# Tuning a minibinder against an EthD domain-containing protein

The starting design was an 84-residue helical minibinder set against an EthD domain-containing protein from Actinomycetes. All structures and binding effects described here were computed, and none was measured.

Target sequence: MAESLLLAWASPASQESLAEFDTWYDEVHIPELRAAIPSISRVQRFQLVDPANGPTGRYLAVYEMDDADVAAAAAALGGGVKSGRIRMTAAMDTAITPPVTQWYQAHQA

Starting binder: SELEEARQELLSAFWFYYNVVRLPILAGQPAGSGGGLNLTEEEQDEDYEEYVEAFERYEALARRQGKLSDQYVRQYRLMRRLRQ

Predicted starting complex, target first:
């Protein structure tokens, strides 16, 4: 069971960029995040769907992590991006629907 | 290429400023919390200036090659508005 999650929202820059965006995500970005955040145990990518209108152009990556140290993981991601160890892509939209991250930990009721 | 390197540096600086520094503030959280940090106003200014410098380097190189991206100009305008 995951102790924490990173939800990473991002959109391709255009329909034409989708294939490049997917290739970068799967072959470059996810490996770089897994190297930076060793607690990542599973990654799955999803497309946002409007129940009334169908698939949208927005995508979500869900990173499951085995520990609850969200601060350490967030620092590793931010540091990795700043140093260039975690690369971004020109195939990503940064103006209309820019990338957004959200951090969660397991909730005990 | 030099332009591709500048573009990558711009994207990294943009992502960091937007996700680590700026979005938390809009959500009522400390600046830097998206990176596990709690940034002073001076540190926030330094991160913003780093972003602006990355954009200006990209812009200069891209203009010389006739390849300035409308998306990155819009991104810069968005970051300026959020800074206010």

The binder's first helix lay across the target. Its L11, S12, F14, W15, F16, Y18 and L23 rested on a largely nonpolar surface that included target L77, V81, M88, P98, P99 and V100, while its Q8 and N19 hydrogen-bonded to the target backbone. In the following loop, binder G35 made a backbone-to-backbone hydrogen bond with target A75. From the second helix, D47 and E50 formed salt bridges with target K82, and from the third, Q71 and Q75 hydrogen-bonded to target T94.

Each step made changes to the binder and was compared with the parent sequence, the best design up to that point.

## Step 1: F14→T and W15→L

Predicted affinity fell sharply. In the parent sequence, F14 had rested on target T94 and P99, and W15 had spanned target L77, V81, M88 and P99. The variant could not be placed reliably, perhaps because two smaller side chains left too much of that surface uncovered.

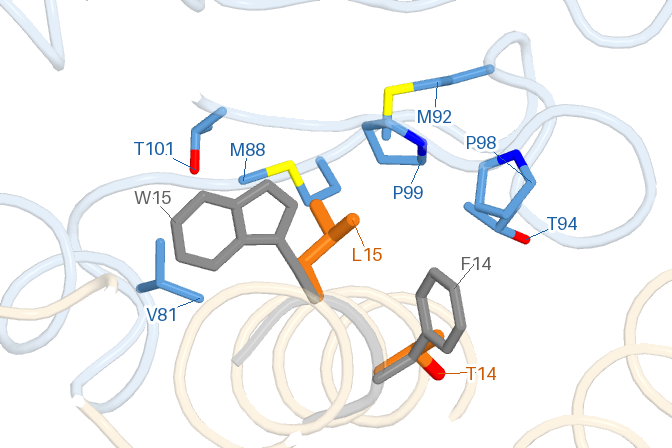
F14→T and W15→L near target V81, M88, T94 and P99, with old side chains gray, new ones orange and target residues blue. Throughout, dashed lines are the polar contacts of just the one model drawn; a bond that most other predictions lack is treated as absent in the text.

## Step 2: F14→I and G36→Y

This variant ranked far lower, and its docking was uncertain. Isoleucine lacks the flat ring that F14 had laid against target T94 and P99. Tyrosine, meanwhile, added bulk where G36 had skimmed target A71, A74 and A75. Either could have upset the fit.

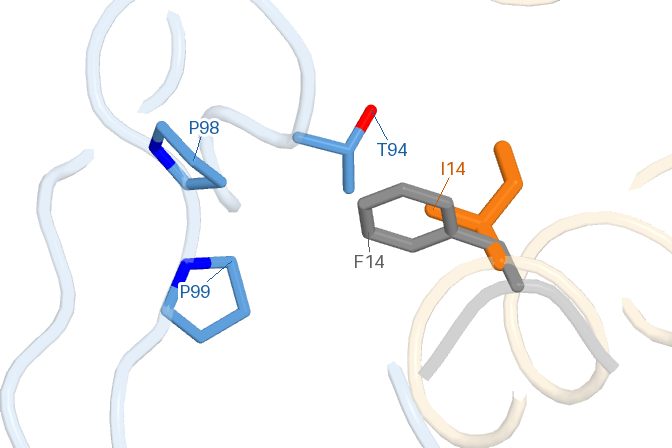
F14→I beside target T94, P98 and P99.

## Step 3: D47→Y and Y72→D

Predicted affinity was essentially unchanged, and the parent sequence stayed. Position 47 traded its salt bridge with target K82 for packing against the same lysine, while position 72 gave up faint contact with target A90 and T94. Binder R7 and L11 gained packing on target A90, so losses and gains may have balanced.

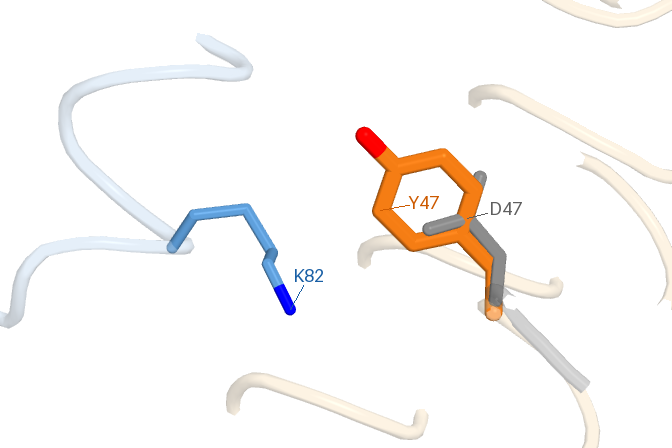
D47→Y beside target K82.

## Step 4: N19→G and L78→N

The binder was predicted to bind more weakly. Glycine erased N19's hydrogen bonds to the backbone of target P99 and T101, and position 78 lost its light touch on target A95. The binder shifted, with L11 leaving target M88 and T89 and W15 reaching target M92 and T94. N19 may have been holding the helix in register.

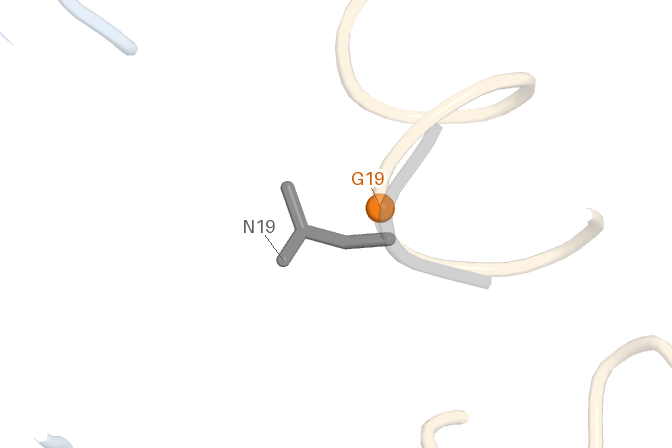
N19→G, with the old binder laid onto the new pose and no target residue near enough to draw.

## Step 5: L11→Y and Q71→R

The ranking dropped steeply, and no dependable binding position emerged. L11 had fitted against target M88 and T89, while Q71 had touched target D93 and hydrogen-bonded to T94. Both replacements were larger, and crowding at either site was a plausible cause.

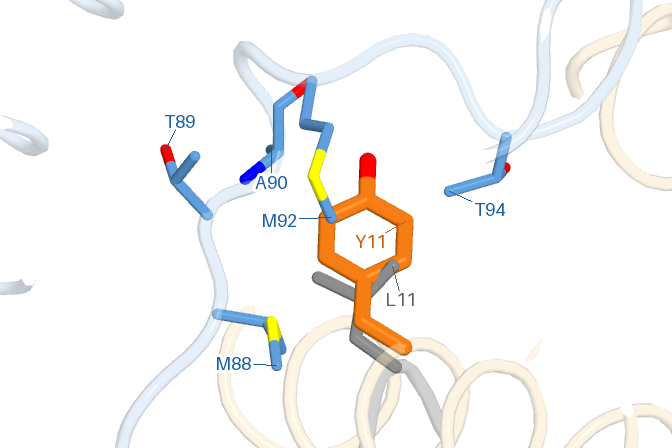
L11→Y near target M88, T89 and A90.

## Step 6: D47→Y and Q71→R

Predicted affinity fell. Y47 again leaned on target K82 in place of the salt bridge. R71 bonded to the backbone of target A90, abandoning glutamine's contacts with target D93 and T94, and binder S12, F14 and Q75 each lost packing. Since Y47 had been tolerated in step 3, the long arginine was the likelier cause.

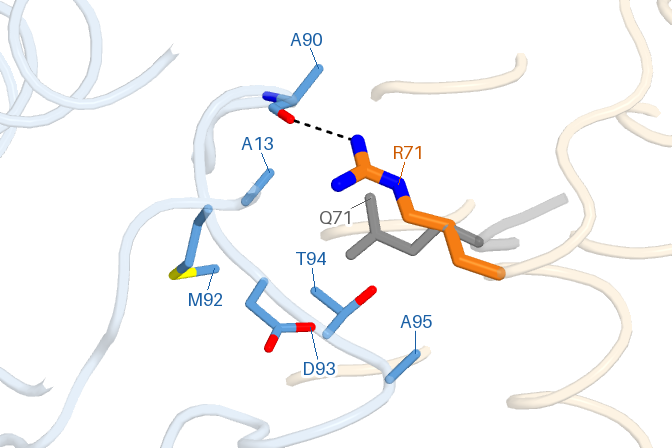
Q71→R near target A90, D93 and T94.

## Step 7: R22→A and G34→N

Predicted affinity rose, and this variant became the parent sequence. G34 had only grazed target A74 and W103, but N34 hydrogen-bonded to the backbone and side chain of target T101, and to target W103 through both its own side chain and backbone. An amide can donate and accept hydrogen bonds, which suits these polar groups. Position 22 made no lasting contact in either form, so N34 was the more evident explanation, though it was not tested alone.

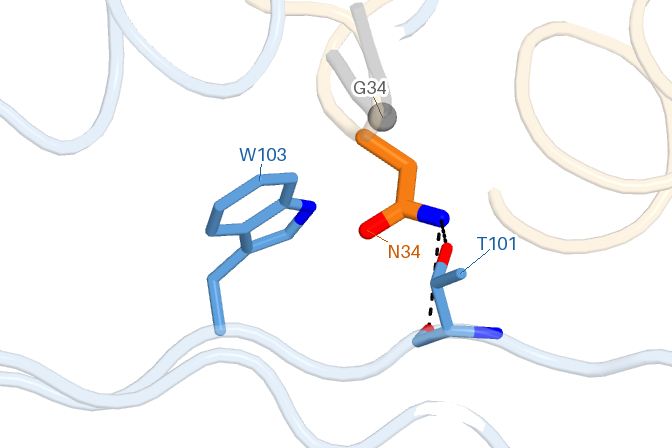
G34→N beside target T101 and W103.

## Step 8: Y18→M and E50→A

This pair ranked lower. Methionine still reached target P98, but without the aromatic face that typically stacks well on proline. Alanine removed E50's salt bridge to target K82, and binder Q75 lost packing on target T94. The cost could have come from either change.

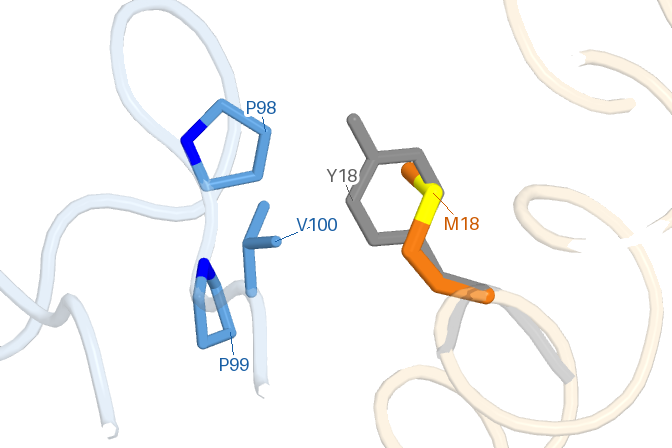
Y18→M near target P98, P99 and V100.

## Step 9: R7→Y and F14→I

The design was predicted to bind much more weakly. Y7 settled on target A90, which arginine had only brushed, but I14 kept just T94 of the target's T94, P98 and P99. Binder S12 lost target V81, and N19 lost its bond to the backbone of target P99. As in step 2, isoleucine seemed a poor substitute for the ring.

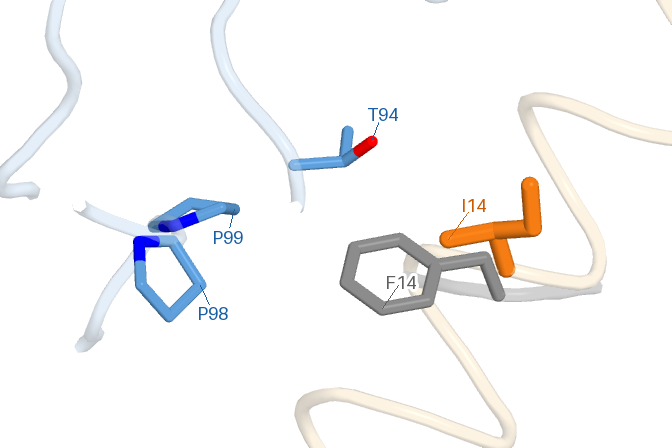
F14→I beside target T94, P98 and P99.

## Step 10: S12→F and G36→M

Predicted affinity plunged, leaving no trustworthy model of the complex. S12 had sat against target V81 and bonded to its backbone, while G36 had passed close to target A71 and A74. Large side chains at one or both spots probably had nowhere to go.

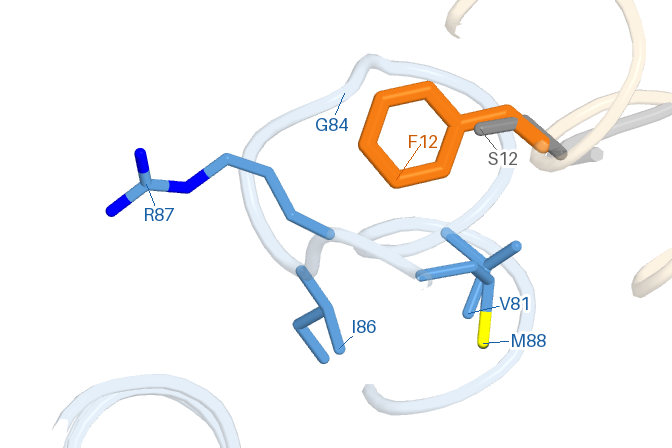
S12→F near target V81, R87 and M88, with the variant laid onto the earlier design's pose.

## Step 11: R7→F and N19→S

The variant ranked much lower. F7 gained packing on target A90, but S19 made none of asparagine's hydrogen bonds to target P99 and T101. Binder F14 also came off target P98 and P99, and L23 off target V100. Serine, though polar, was apparently too short to hold this part of the helix down.

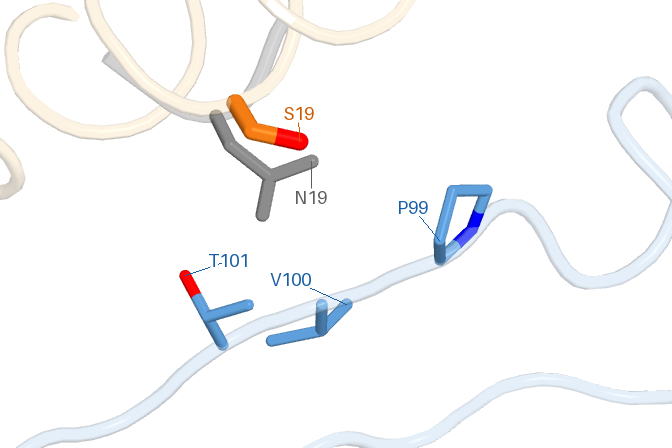
N19→S near target P99, V100 and T101.

## Step 12: R7→Q and S12→A

The binder was predicted to bind more tightly, and both changes passed into the parent sequence. Q7, like arginine, scarcely met target A90. A12 kept the packing on target V81 but gave up serine's hydrogen bond. The contacts did not explain the gain, although alanine's preference for helices may have helped.

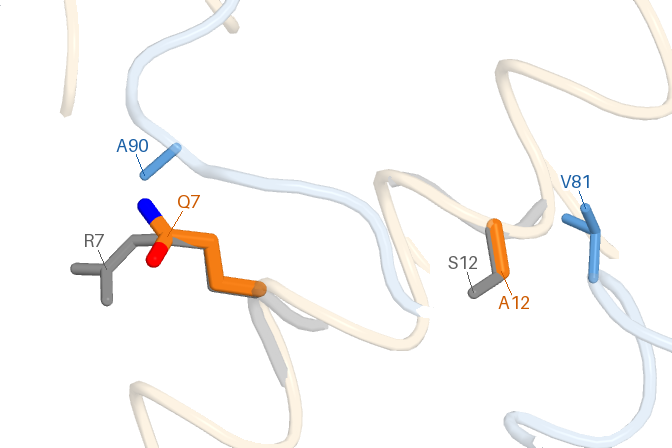
R7→Q and S12→A with target A90 and V81.

## Step 13: L11→V and F16→R

Predicted affinity fell a long way, and the binder found no convincing placement. Valine shortened the side chain that had covered target M88 and T89, and it is less at home in a helix. Arginine put a positive charge where F16 had rested on target G78 and K82, possibly repelling that lysine.

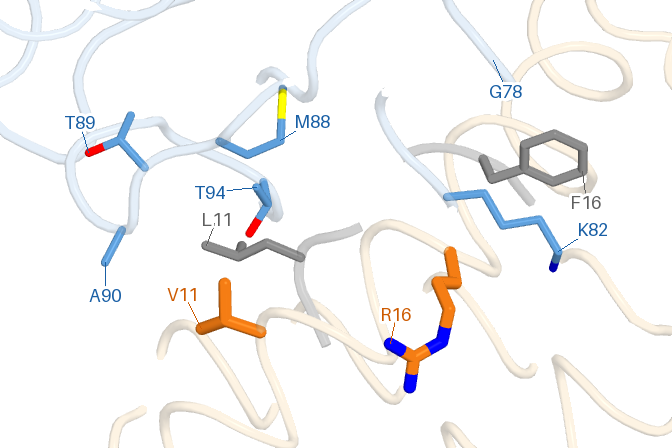
L11→V and F16→R near target G78, K82, M88 and T89.

## Step 14: N19→H and Y72→V

This design ranked far below the parent sequence. H19 kept the bond to the backbone of target P99 and packed on P99, V100 and T101, but no longer bonded to T101. Binder F14 and W15 lost packing on the same stretch, suggesting that the ring displaced its neighbors. V72 lost only marginal contacts, much as D72 had without harm in step 3.

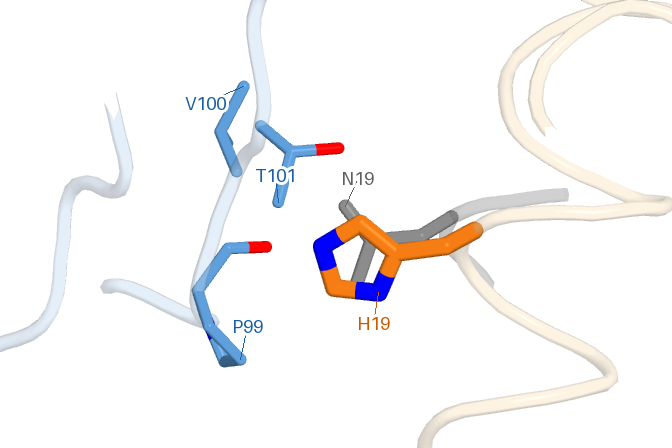
N19→H near target P99, V100 and T101.

## Step 15: A12→V and G35→A

Much weaker binding was predicted. V12 reached target K82 as well as V81, but A35 lost glycine's backbone hydrogen bond with target A75. Binder N34 lost its bond to the backbone of target T101, and W15 and F16 each shed a contact. The loop may have needed glycine's flexibility, or valine may have wedged the helix outward.

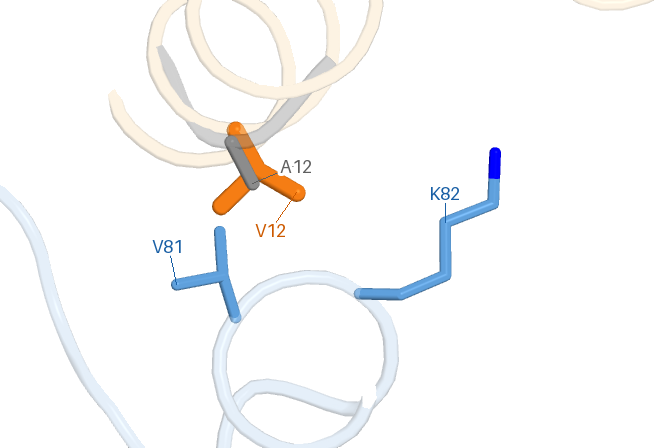
A12→V beside target V81 and K82.

## Step 16: R74→K and L78→V

The ranking held about level, and the parent sequence was kept. K74 grazed target A95 just as arginine had, while V78 lost leucine's slight contact with target T94, A95 and P98. Binder Q71 gained contacts with target T94. Both positions appeared peripheral enough to accept conservative changes.

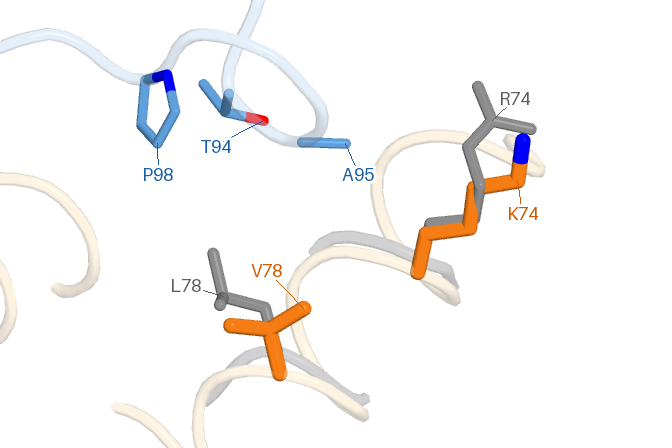
R74→K and L78→V near target T94, A95 and P98.

## Step 17: L11→T and Y18→F

Predicted affinity went down. T11 held target M88 but lost T89, and binder A12 slipped off target V81. F18 packed on target P98 as tyrosine had, which pointed to the shorter, more polar threonine as the likelier cause.

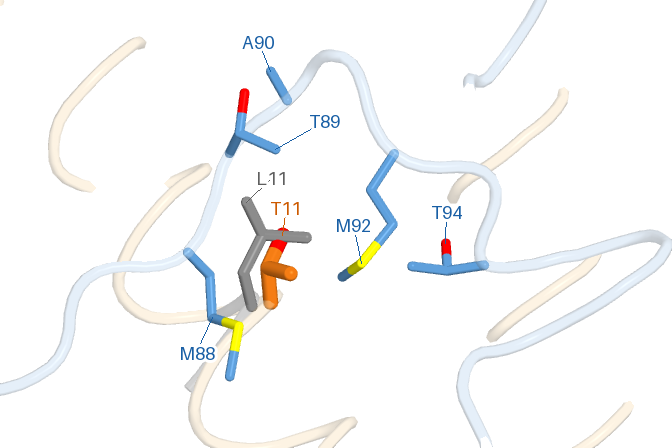
L11→T near target M88, T89 and A90.

## Step 18: N34→L and L78→Y

The variant was predicted to bind far more weakly. L34 kept its backbone bond to target W103, but its hydrocarbon side chain could not reproduce asparagine's bonds to target T101. Y78 made no stable contact. Binder W15 and Q75 lost packing, and new bonds from Q71 did not compensate. The result supported a role for the N34 amide, though Y78 may have contributed.

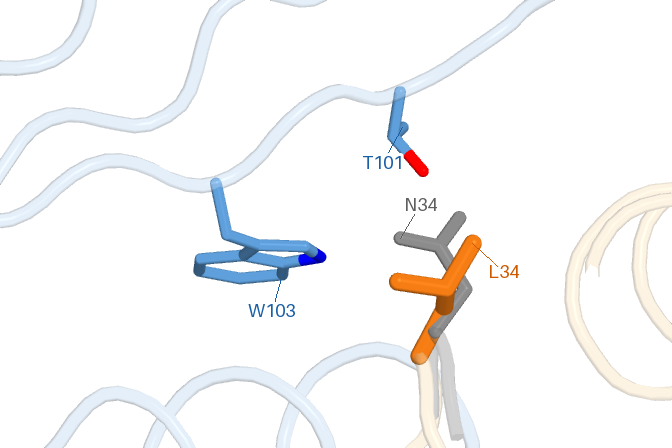
N34→L beside target T101 and W103.

## What this target wants from a binder

The best design came from step 12 and carried R7→Q, S12→A, R22→A and G34→N. It ranked far higher than the start, and its interface was modelled with confidence.

Final binder: SELEEAQQELLAAFWFYYNVVALPILAGQPAGSNGGLNLTEEEQDEDYEEYVEAFERYEALARRQGKLSDQYVRQYRLMRRLRQ

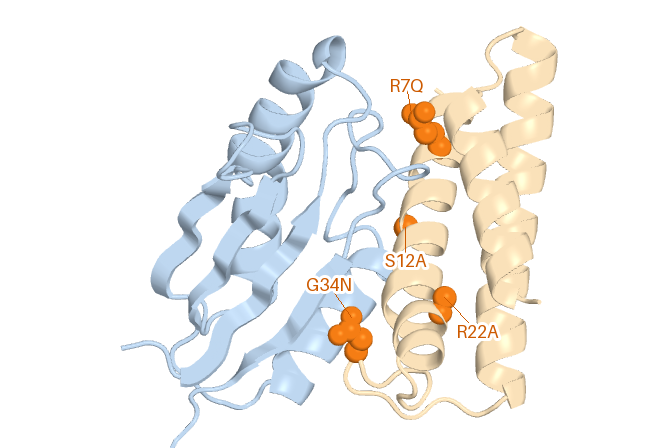
The final complex, with the target pale blue, the binder pale orange and side chains that differ from the start as orange spheres.

Because changes came in pairs, the preferences of single positions are inferences. The predictions favor a well-fitted nonpolar face on the binder's first helix: leucine at 11 against target M88 and T89, a small alanine at 12 against target V81, and aromatic rings at 14, 15, 16 and 18. W15 covers the most ground, reaching target L77, V81, M88, P99 and T101.

Around that face, they favor amides of the right length. Binder N19 and N34 hydrogen-bond to the target's P99 to W103 stretch, Q8 to the backbone of target M88, and Q71 and Q75 to target T94. Glycines at binder positions 35 and 36 appear to let the loop lie close, and D47 and E50 complement target K82, although the charge at 47 seemed replaceable.

The predictions argue against shrinking the aromatic side chains, resizing L11, adding bulk at 12, 35 or 36, placing arginine at 16 or 71, and replacing either interface asparagine. Extra packing from a ring at 7 or 19 did not make up for contacts lost elsewhere.